# Shaping a minibinder against a dipteran SCP domain

A site that mixes greasy and polar groups poses an awkward chemical problem: covering hydrocarbon is favorable, but any polar group buried alongside it gives up water and needs a new partner. The target here was an SCP domain-containing protein from Diptera, and the binder had 70 residues. None of these designs was made or tested, so all structures and binding effects are predictions.

Target sequence: MTDQFKQEVLAEHNRLRAQHSAAPLVLDESMCQYAQAWANNLASKNILQHRTEKRFGENLYVVFGKASCSGADAVQSWYKEIKDYTFAQPDPGVKFSKVGHFTQVVWKSSKRLGVGMGIASGGNGVYVVCNYDPPGNFKNRYAENVTNK

Starting binder: LEELKEKMREIISEALAKGDEPAQAILRNIADKEFAELIKKVKDEKLFQRILKEVFGEFGIEIENGEVNL

Here is the predicted structure of the unmutated complex.
Amino acid sequence: MTDQFKQEVLAEHNRLRAQHSAAPLVLDESMCQYAQAWANNLASKNILQHRTEKRFGENLYVVFGKASCSGADAVQSWYKEIKDYTFAQPDPGVKFSKVGHFTQVVWKSSKRLGVGMGIASGGNGVYVVCNYDPPGNFKNRYAENVTNK
Amino acid sequence: LEELKEKMREIISEALAKGDEPAQAILRNIADKEFAELIKKVKDEKLFQRILKEVFGEFGIEIENGEVNL
């Protein structure tokens, strides 16, 4: 994973966060090493699965049929879930799986970001892992953490 | 191209029969030699994404740019 890729992921998060009145995230190098280890594991196994340890918030992304992607691609894919989010009913409940990546991207209380990227053997997939500290997506905390544009 | 589509149909059909997530099933097969060779024959990224959308659409599944989130 390149420094450019990490900066692209950070910049796109912070561009979108600014639109939602959320302070910018800061890259944390230990969290990037942590995220990279998981990205390597996913790419080596060709699976998309959350880490079993629940230390941080976590967004995962894979794209098929490519050997590369931009850091912005992953973040934009997560952010597209805004179309399904209901700001008048902030806690998503059963809809969490449809909107939880968007809400984590813009979660106001999250401050640190770790980024990892793995390429599947054969070059037919790119995995991106983002970890967030403090984690987002706490029940009853959406109204204060997820602000409309 | 037809060989790639047919392989995708087999993978998706089997996943749906088992109650598995079709996109995850494709992912698990990405390192398969036959499937990887078929993917290499499609050099145009836009063509590959169109094939994915077409084949998933045959099963009533909307997919965009071959992207999966979790």
């Amino acid at each position: 994973m390149t420094d450019q890729f990490k900066q692209e992921v950070l910049a796109e998060h912070n561009r979108l966060r600014a639109q939602h009145s959320a302070a910018p995230l800061v890259l944390d190098e230990s969290m990037c090493q942590y995220a990279q280890a998981w990205a390597n594991n996913l790419a080596s196994k060709n699976i998309l699965q959350h880490r079993t340890e629940k230390r941080f918030g976590e967004n995962l992304y894979v794209v098929f049929g490519k050997a590369s992607c931009s850091g912005a691609d992953a973040v934009q894919s997560w952010y597209k879930e805004i179309k399904d989010y209901t700001f008048a009913q902030p806690d998503p409940g059963v809809k969490f799986s449809k909107v939880g990546h968007f809400t984590q991207v813009v979660w106001k209380s999250s401050k640190r970001l770790g980024v990892g990227m793995g390429i599947a053997s054969g070059g037919n997939g790119v995995y991106v892992v983002c970890n967030y500290d403090p984690p987002g997506n706490f029940k009853n905390r959406y109204a204060e953490n997820v602000t409309n544009k | 191209l037809e060989e790639l589509k047919e392989k995708m149909r087999e993978i998706i059909s089997e996943a749906l029969a088992k109650g598995d997530e079709p996109a995850q099933a494709i992912l698990r097969n990405i390192a398969d030699k036959e499937f990887a060779e078929l993917i290499k024959k499609v050099k145009d990224e836009k063509l590959f994404q169109r094939i994915l959308k077409e084949v998933f659409g045959e099963f009533g599944i909307e997919i965009e740019n071959g992207e999966v989130n979790l």

Each round modified the best design so far, the incumbent, and was judged against it. The starting binder had no reliably modelled position on the target.

## The binder's middle helices and C-terminal strand

Round 1 tried A31H, and predicted affinity was compromised. The substitution put an imidazole ring in place of a methyl group in the binder's helix 2. Neither version docked convincingly, so contacts could not explain the drop.

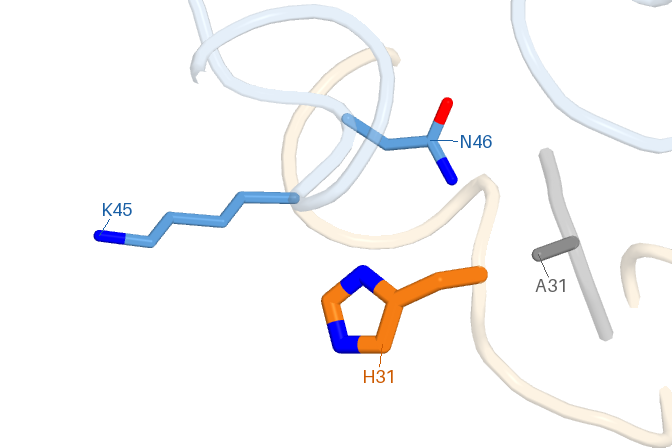
A31H near target Lys45 and Asn46, with the old side chain gray, the new one orange and the target's residues blue. Here and below, any dashes link polar atoms that lie close in one sampled model; the text goes by what most predictions agree on, which may be fewer bonds.

In round 2, the binder carrying N69V showed about the same computed affinity as the incumbent. Valine generally suits a strand, which is where this residue sat, but the binding mode remained uncertain and asparagine stayed.

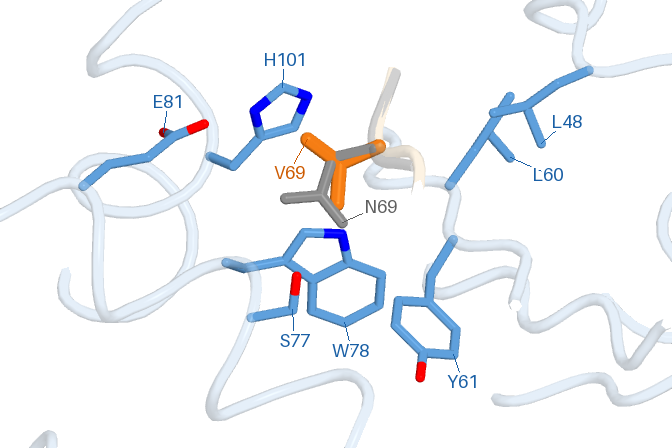
N69V with target Tyr61, Ser77, Trp78 and His101.

Carrying L27F, the round 3 binder was predicted to bind worse than the incumbent. This larger, aromatic side chain in helix 2 also left the pose unresolved, giving no structural reason for the loss. The starting design stood.

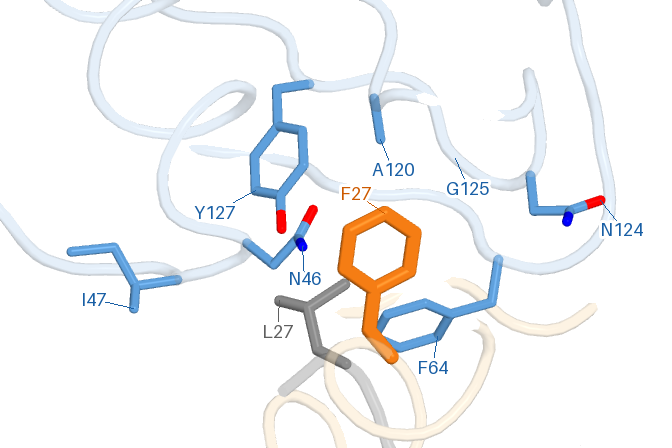
L27F with target Asn46, Ile47 and Tyr127.

Introduced together in round 4, N29L and F35L greatly improved predicted binding. A credible complex appeared, with binder Leu29 in helix 2 and Leu35 in helix 3 both resting against target Phe64. The backbone of Leu29 also hydrogen-bonded to target Asn124. The leucines plausibly helped form a greasy pocket for the phenyl ring, though neither was tried alone, so the credit belonged to the pair. This became the incumbent.

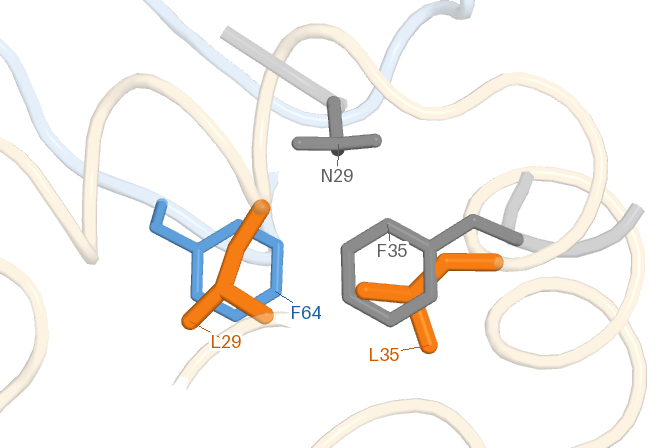
N29L and F35L around target Phe64, with the old binder laid onto the new pose.

For round 5's I30A variant, expected binding was far weaker than the incumbent's. Binder Ile30, in helix 2, had spanned target Val62 and Phe64, with a backbone hydrogen bond to Asn124. Alanine kept only the Phe64 contact. Small gains elsewhere did not compensate, suggesting that isoleucine's reach across both hydrophobic residues mattered.

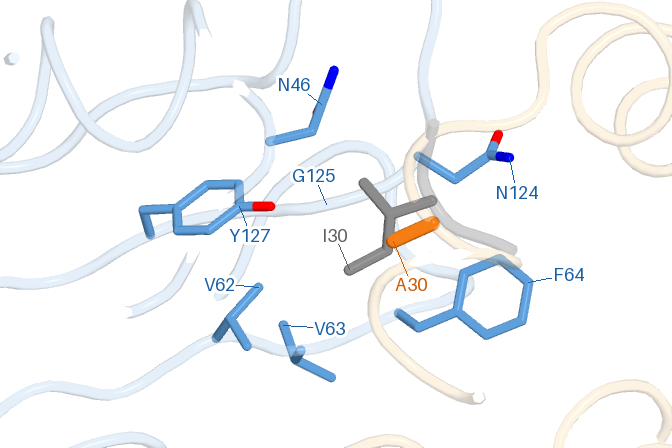
I30A facing target Val62, Phe64 and Asn124.

## Along the target's strand and into the loop beside it

Round 6 brought E67F, and computed affinity was severely compromised. Glu67, on the binder's strand, had lain against target Tyr61 and Val63 while hydrogen-bonding to Tyr61. Phenylalanine kept the packing and reached target Ser77, but could not make that bond. Nearby, binder Asn69 lost its contacts with the target's Ser77 backbone and His101, although it gained a bond to Trp78. The position seemed to need a polar partner for the tyrosine more than extra bulk, and Glu67 stayed.

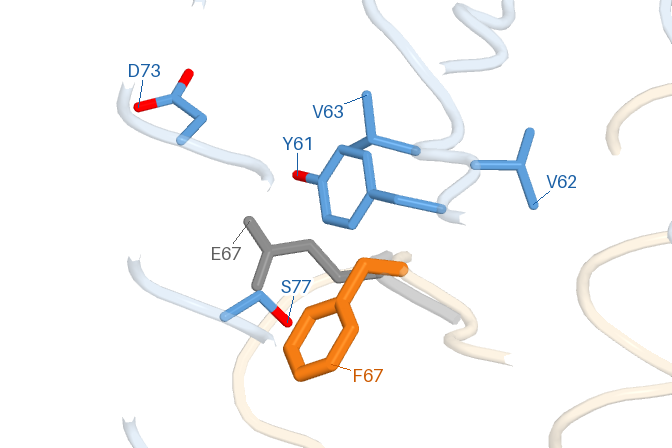
E67F beside target Tyr61, Val63 and Ser77.

Compared with the incumbent, V68T in round 7 showed a loss of predicted affinity. Binder Val68 had paired backbone to backbone with target Val62 while its side chain touched both Val62 and target Leu48. Threonine preserved the pairing and the Val62 contact but let go of Leu48, and binder Ile30 slipped off Val62. The shapes are similar, so the likely trouble was a hydroxyl in a hydrophobic cluster.

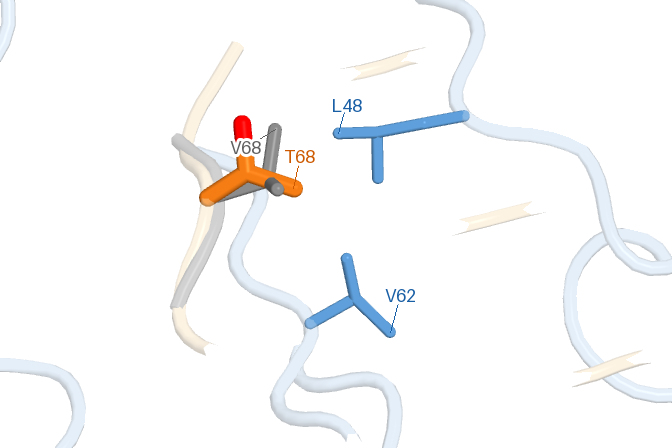
V68T against target Leu48 and Val62.

Carrying I26L and E64V, the round 8 binder was modelled as binding worse than the incumbent. In helix 2, Leu26 settled onto target Phe64, which Ile26 had only grazed. In the binder's loop, however, Val64 gave up the salt bridge from Glu64 to target Lys80 and found no lasting replacement. Binder Ile30 also lost target Val62. The missing charge pair was a reasonable suspect, but the two effects could not be separated, and neither substitution was kept.

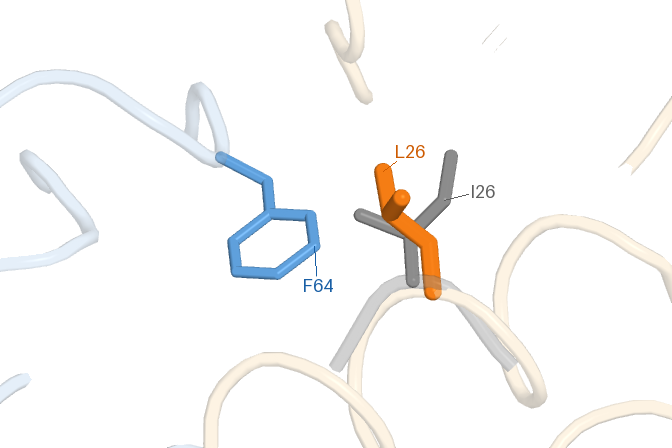
I26L, one of this round's two substitutions, next to target Phe64.

When introduced in round 9, L70V impaired predicted binding. The binder's terminal Leu70 had nestled among target Leu48, Gln49, His50 and Leu60, with backbone hydrogen bonds to Leu60 and His101. Valine retained those bonds and most of the packing but no longer reached Gln49. It was probably a little short for the recess, so leucine remained.

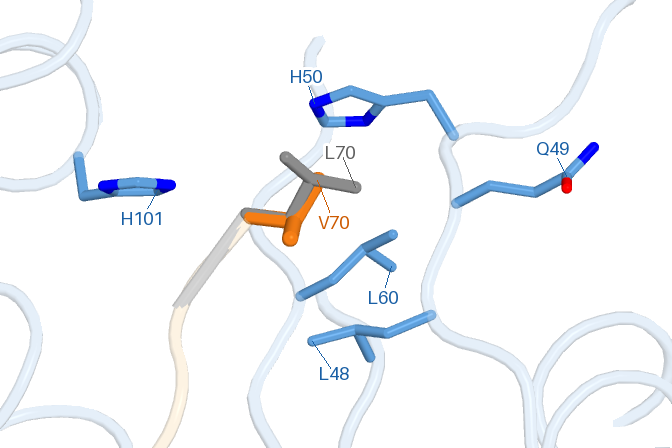
L70V among target Leu48, Gln49, His50, Leu60 and His101.

## The helices around target Phe64

For the I39T variant of round 10, expected binding was stronger than the incumbent's. Ile39, in the binder's helix 3, had leaned on target Phe64, whereas threonine lay against target Gly65 and Asn124. A smaller, partly polar side chain may have better suited this rim, with its exposed backbone and amide groups. I39T was carried forward.

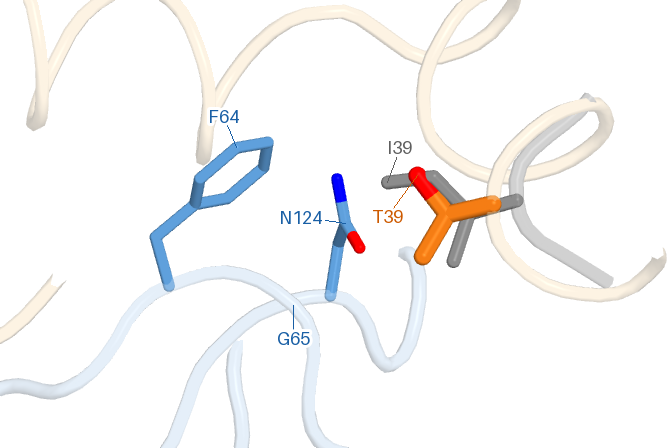
I39T near target Phe64, Gly65 and Asn124.

Round 11 tested I30S, which badly compromised predicted affinity. Like alanine, serine at binder position 30 touched target Phe64 but fell short of Val62. Binder Met8 also came off Phe64, and binder Ala36 off target Gly122 and Asn124. A small polar residue apparently could not fill the space that isoleucine had occupied, and it was dropped.

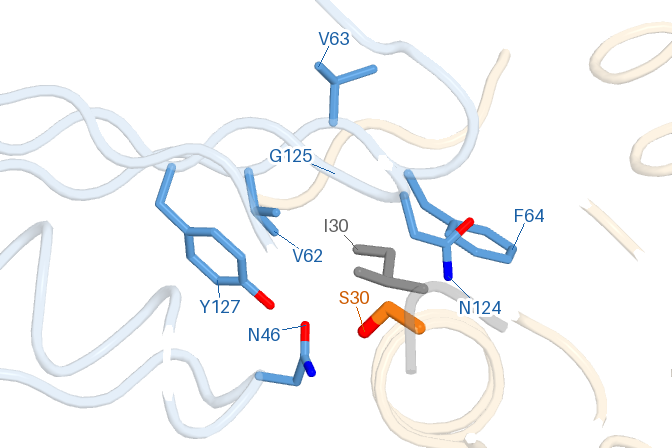
I30S facing target Val62, Phe64 and Asn124.

Relative to the incumbent, the binder carrying F48L in round 12 gained computed affinity. In helix 4, the old phenylalanine and the new leucine both contacted target Phe64 and Gly65, while binder Thr39 lost its touch on Gly65. The contacts did not account for the gain, although a leaner side chain might have fitted more comfortably around the ring. This design became the incumbent.

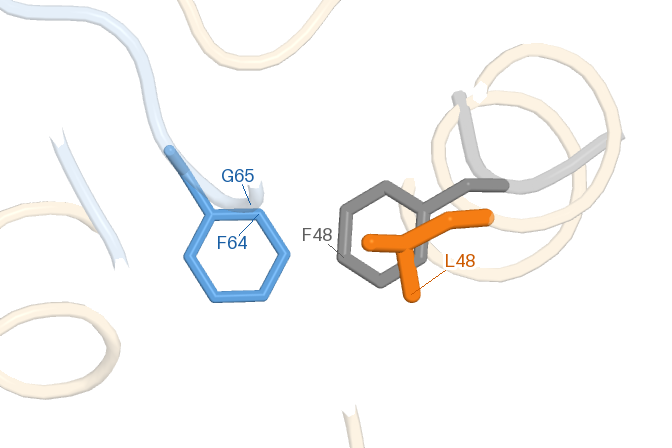
Binder substitution F48L beside target Phe64 and Gly65.

## Where the binder's strand and helix 2 meet the target

Carrying N69V, now on a well-docked design, the round 13 binder was predicted to bind much like the incumbent. Binder Asn69 had hydrogen-bonded to both the backbone and side chain of target Ser77. Valine lost these bonds but still lay against target Trp78 and His101. Perhaps the bonds were worth little more than those the amide could make with water. Asn69 was retained.

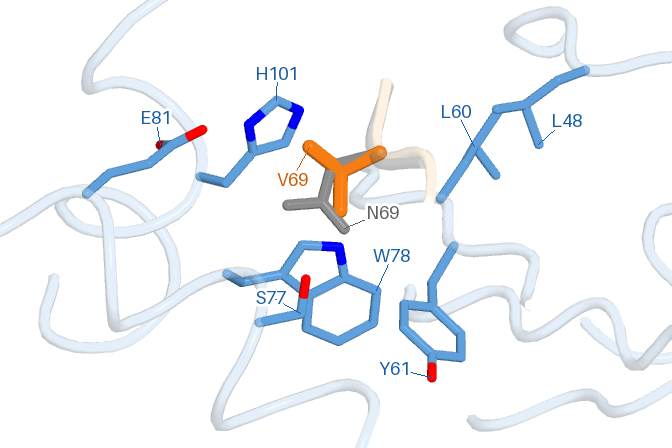
N69V with target Ser77, Trp78 and His101.

In round 14, V68Y impaired modelled binding. Tyrosine kept the strand's backbone pairing and the contact with target Leu48, but its side chain no longer packed against target Val62. Binder Ile30 lost Val62 too, and the salt bridge from binder Glu64 to target Lys80 disappeared. Together with the threonine result, this suggested that the cluster needed something both compact and nonpolar, so Val68 stayed.

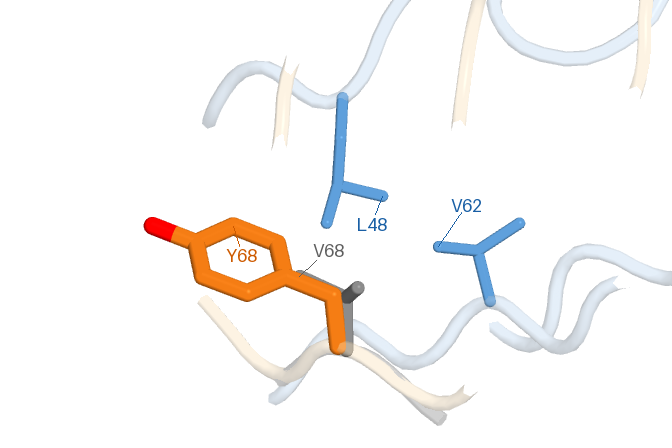
V68Y against target Leu48 and Val62.

For I30D in round 15, expected binding was far weaker than the incumbent's. Binder Ile30 had been covering target Val62, Phe64 and Gly125. Aspartate instead hydrogen-bonded to target Asn46, Tyr127 and the Gly125 backbone, and its own backbone bonded to Asn124. It abandoned both Val62 and Phe64, and binder Leu48 came off Phe64 as well. The new bonds presumably could not repay the lost hydrophobic packing and the cost of partly burying a charge.

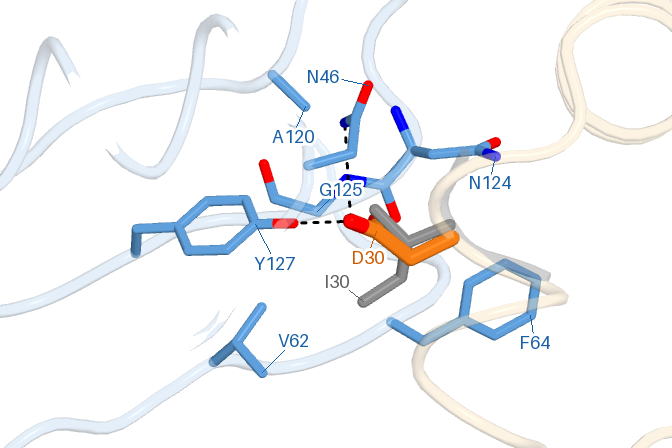
I30D among target Asn46, Val62, Phe64, Gly125 and Tyr127.

Round 16 made A31N, and predicted affinity was heavily compromised. Binder Ala31 had rested on target Asn46. Asparagine kept that contact and added a hydrogen bond, yet binder Leu48 lost target Phe64. One reading was that extra bulk here nudged the helices out of place. That would also fit the earlier histidine result, though it came without a dependable pose. Alanine stayed.

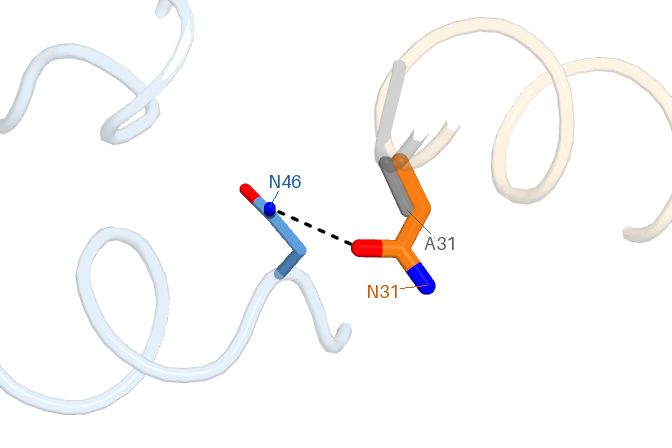
A31N next to target Asn46.

## The edges of the interface and the center of helix 2

In round 17, the binder carrying Q49N showed a gain in predicted affinity over the incumbent. Gln49, in the binder's helix 4, had hydrogen-bonded to the backbone of target Phe64, while the shorter asparagine made no persistent target contact. Binder Thr39 regained target Gly65, but hydrogen bonds from Thr39 and the Leu29 backbone to target Asn124 vanished. These changes offered no clear explanation for the improvement. Q49N was kept.

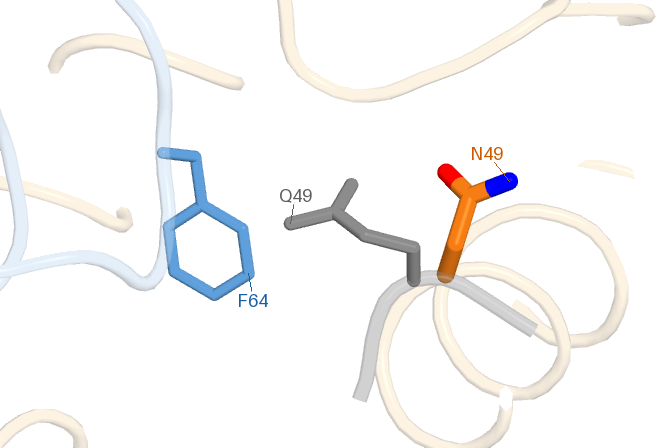
Binder substitution Q49N near target Phe64.

Carrying I30Y and N69L, the round 18 binder was predicted to bind far worse than the incumbent. It no longer had a trustworthy pose, leaving no counterpart to binder Ile30's packing on target Val62, Phe64 and Gly125, or to binder Asn69's bonds with target Ser77. Because position 69 had tolerated valine and position 30 had tolerated nothing tried, an oversized tyrosine was the likelier cause, but the pair could not establish that. Both were discarded.

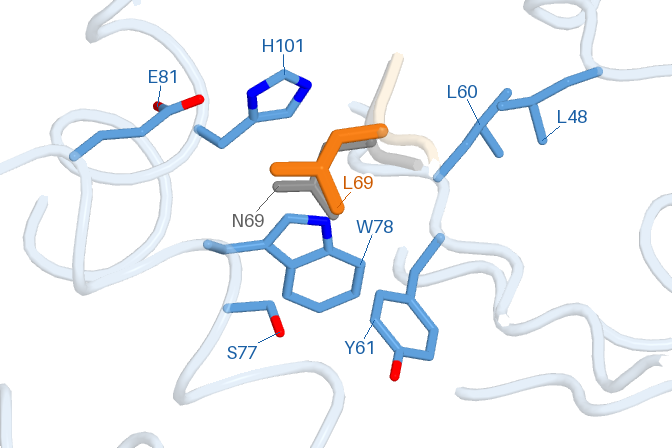
N69L, one of this round's two substitutions, with target Ser77, Trp78 and His101.

Introduced in round 19, E64W impaired computed binding. The salt bridge from binder Glu64 to target Lys80 gave way to a glancing contact from the indole, and recovering the bond from binder Leu29's backbone to target Asn124 did not offset it. As with the earlier valine, removing the charge coincided with a loss, this time without a second substitution to cloud the comparison.

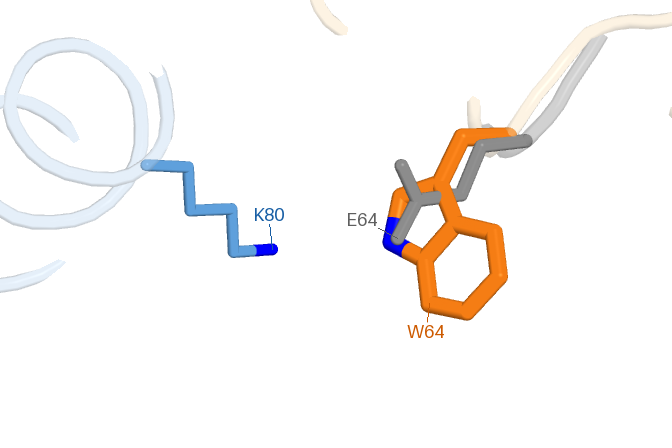
Binder substitution E64W beside target Lys80.

## What this target wants from a binder

The best design was the one from round 17, carrying N29L, F35L, I39T, F48L and Q49N. It had a confidently modelled interface and far better predicted binding than the start.

Final binder: LEELKEKMREIISEALAKGDEPAQAILRLIADKELAELTKKVKDEKLLNRILKEVFGEFGIEIENGEVNL

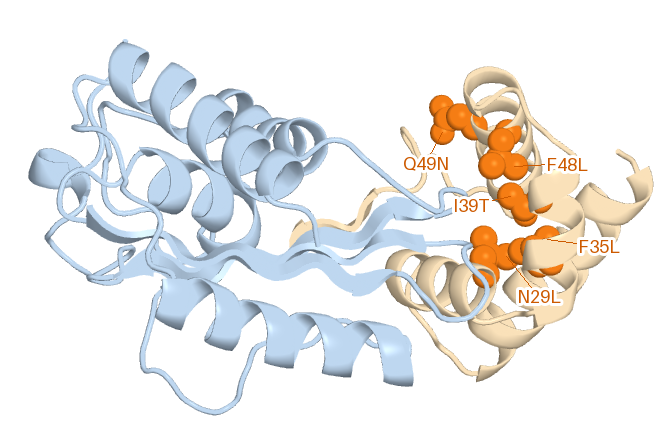
The whole final complex, with the target pale blue, the binder pale orange and the side chains that differ from the start shown as orange spheres.

The predictions favored, first, a largely aliphatic pocket around target Phe64, built from binder Met8, Leu29, Ile30, Leu35, Leu48 and Leu52. Ile30 was especially sensitive, apparently because it also covered target Val62. Beside it, position 31 did best as a small alanine against target Asn46. At the pocket's edge, threonine was preferred to isoleucine at binder position 39, and asparagine to glutamine at 49.

They also favored a binder strand paired with the target's backbone at Leu60, Val62 and Phe64. Along it, the binder did best with Glu67 bonding to target Tyr61, compact nonpolar Val68 against target Leu48 and Val62, and Leu70 reaching target Gln49 and His50. Position 69 accepted asparagine or valine. Binder Glu64 supplied a useful charge opposite target Lys80, and binder Glu45 paired with target Lys66, although that position was never varied.

The changes to avoid, on these predictions, were shrinking or charging binder position 30, enlarging 31, making 68 polar or bulky, shortening 70, and replacing the glutamates at 64 and 67 with hydrophobic residues. An added hydrogen bond was a poor trade whenever it came at the expense of packing around target Val62 and Phe64.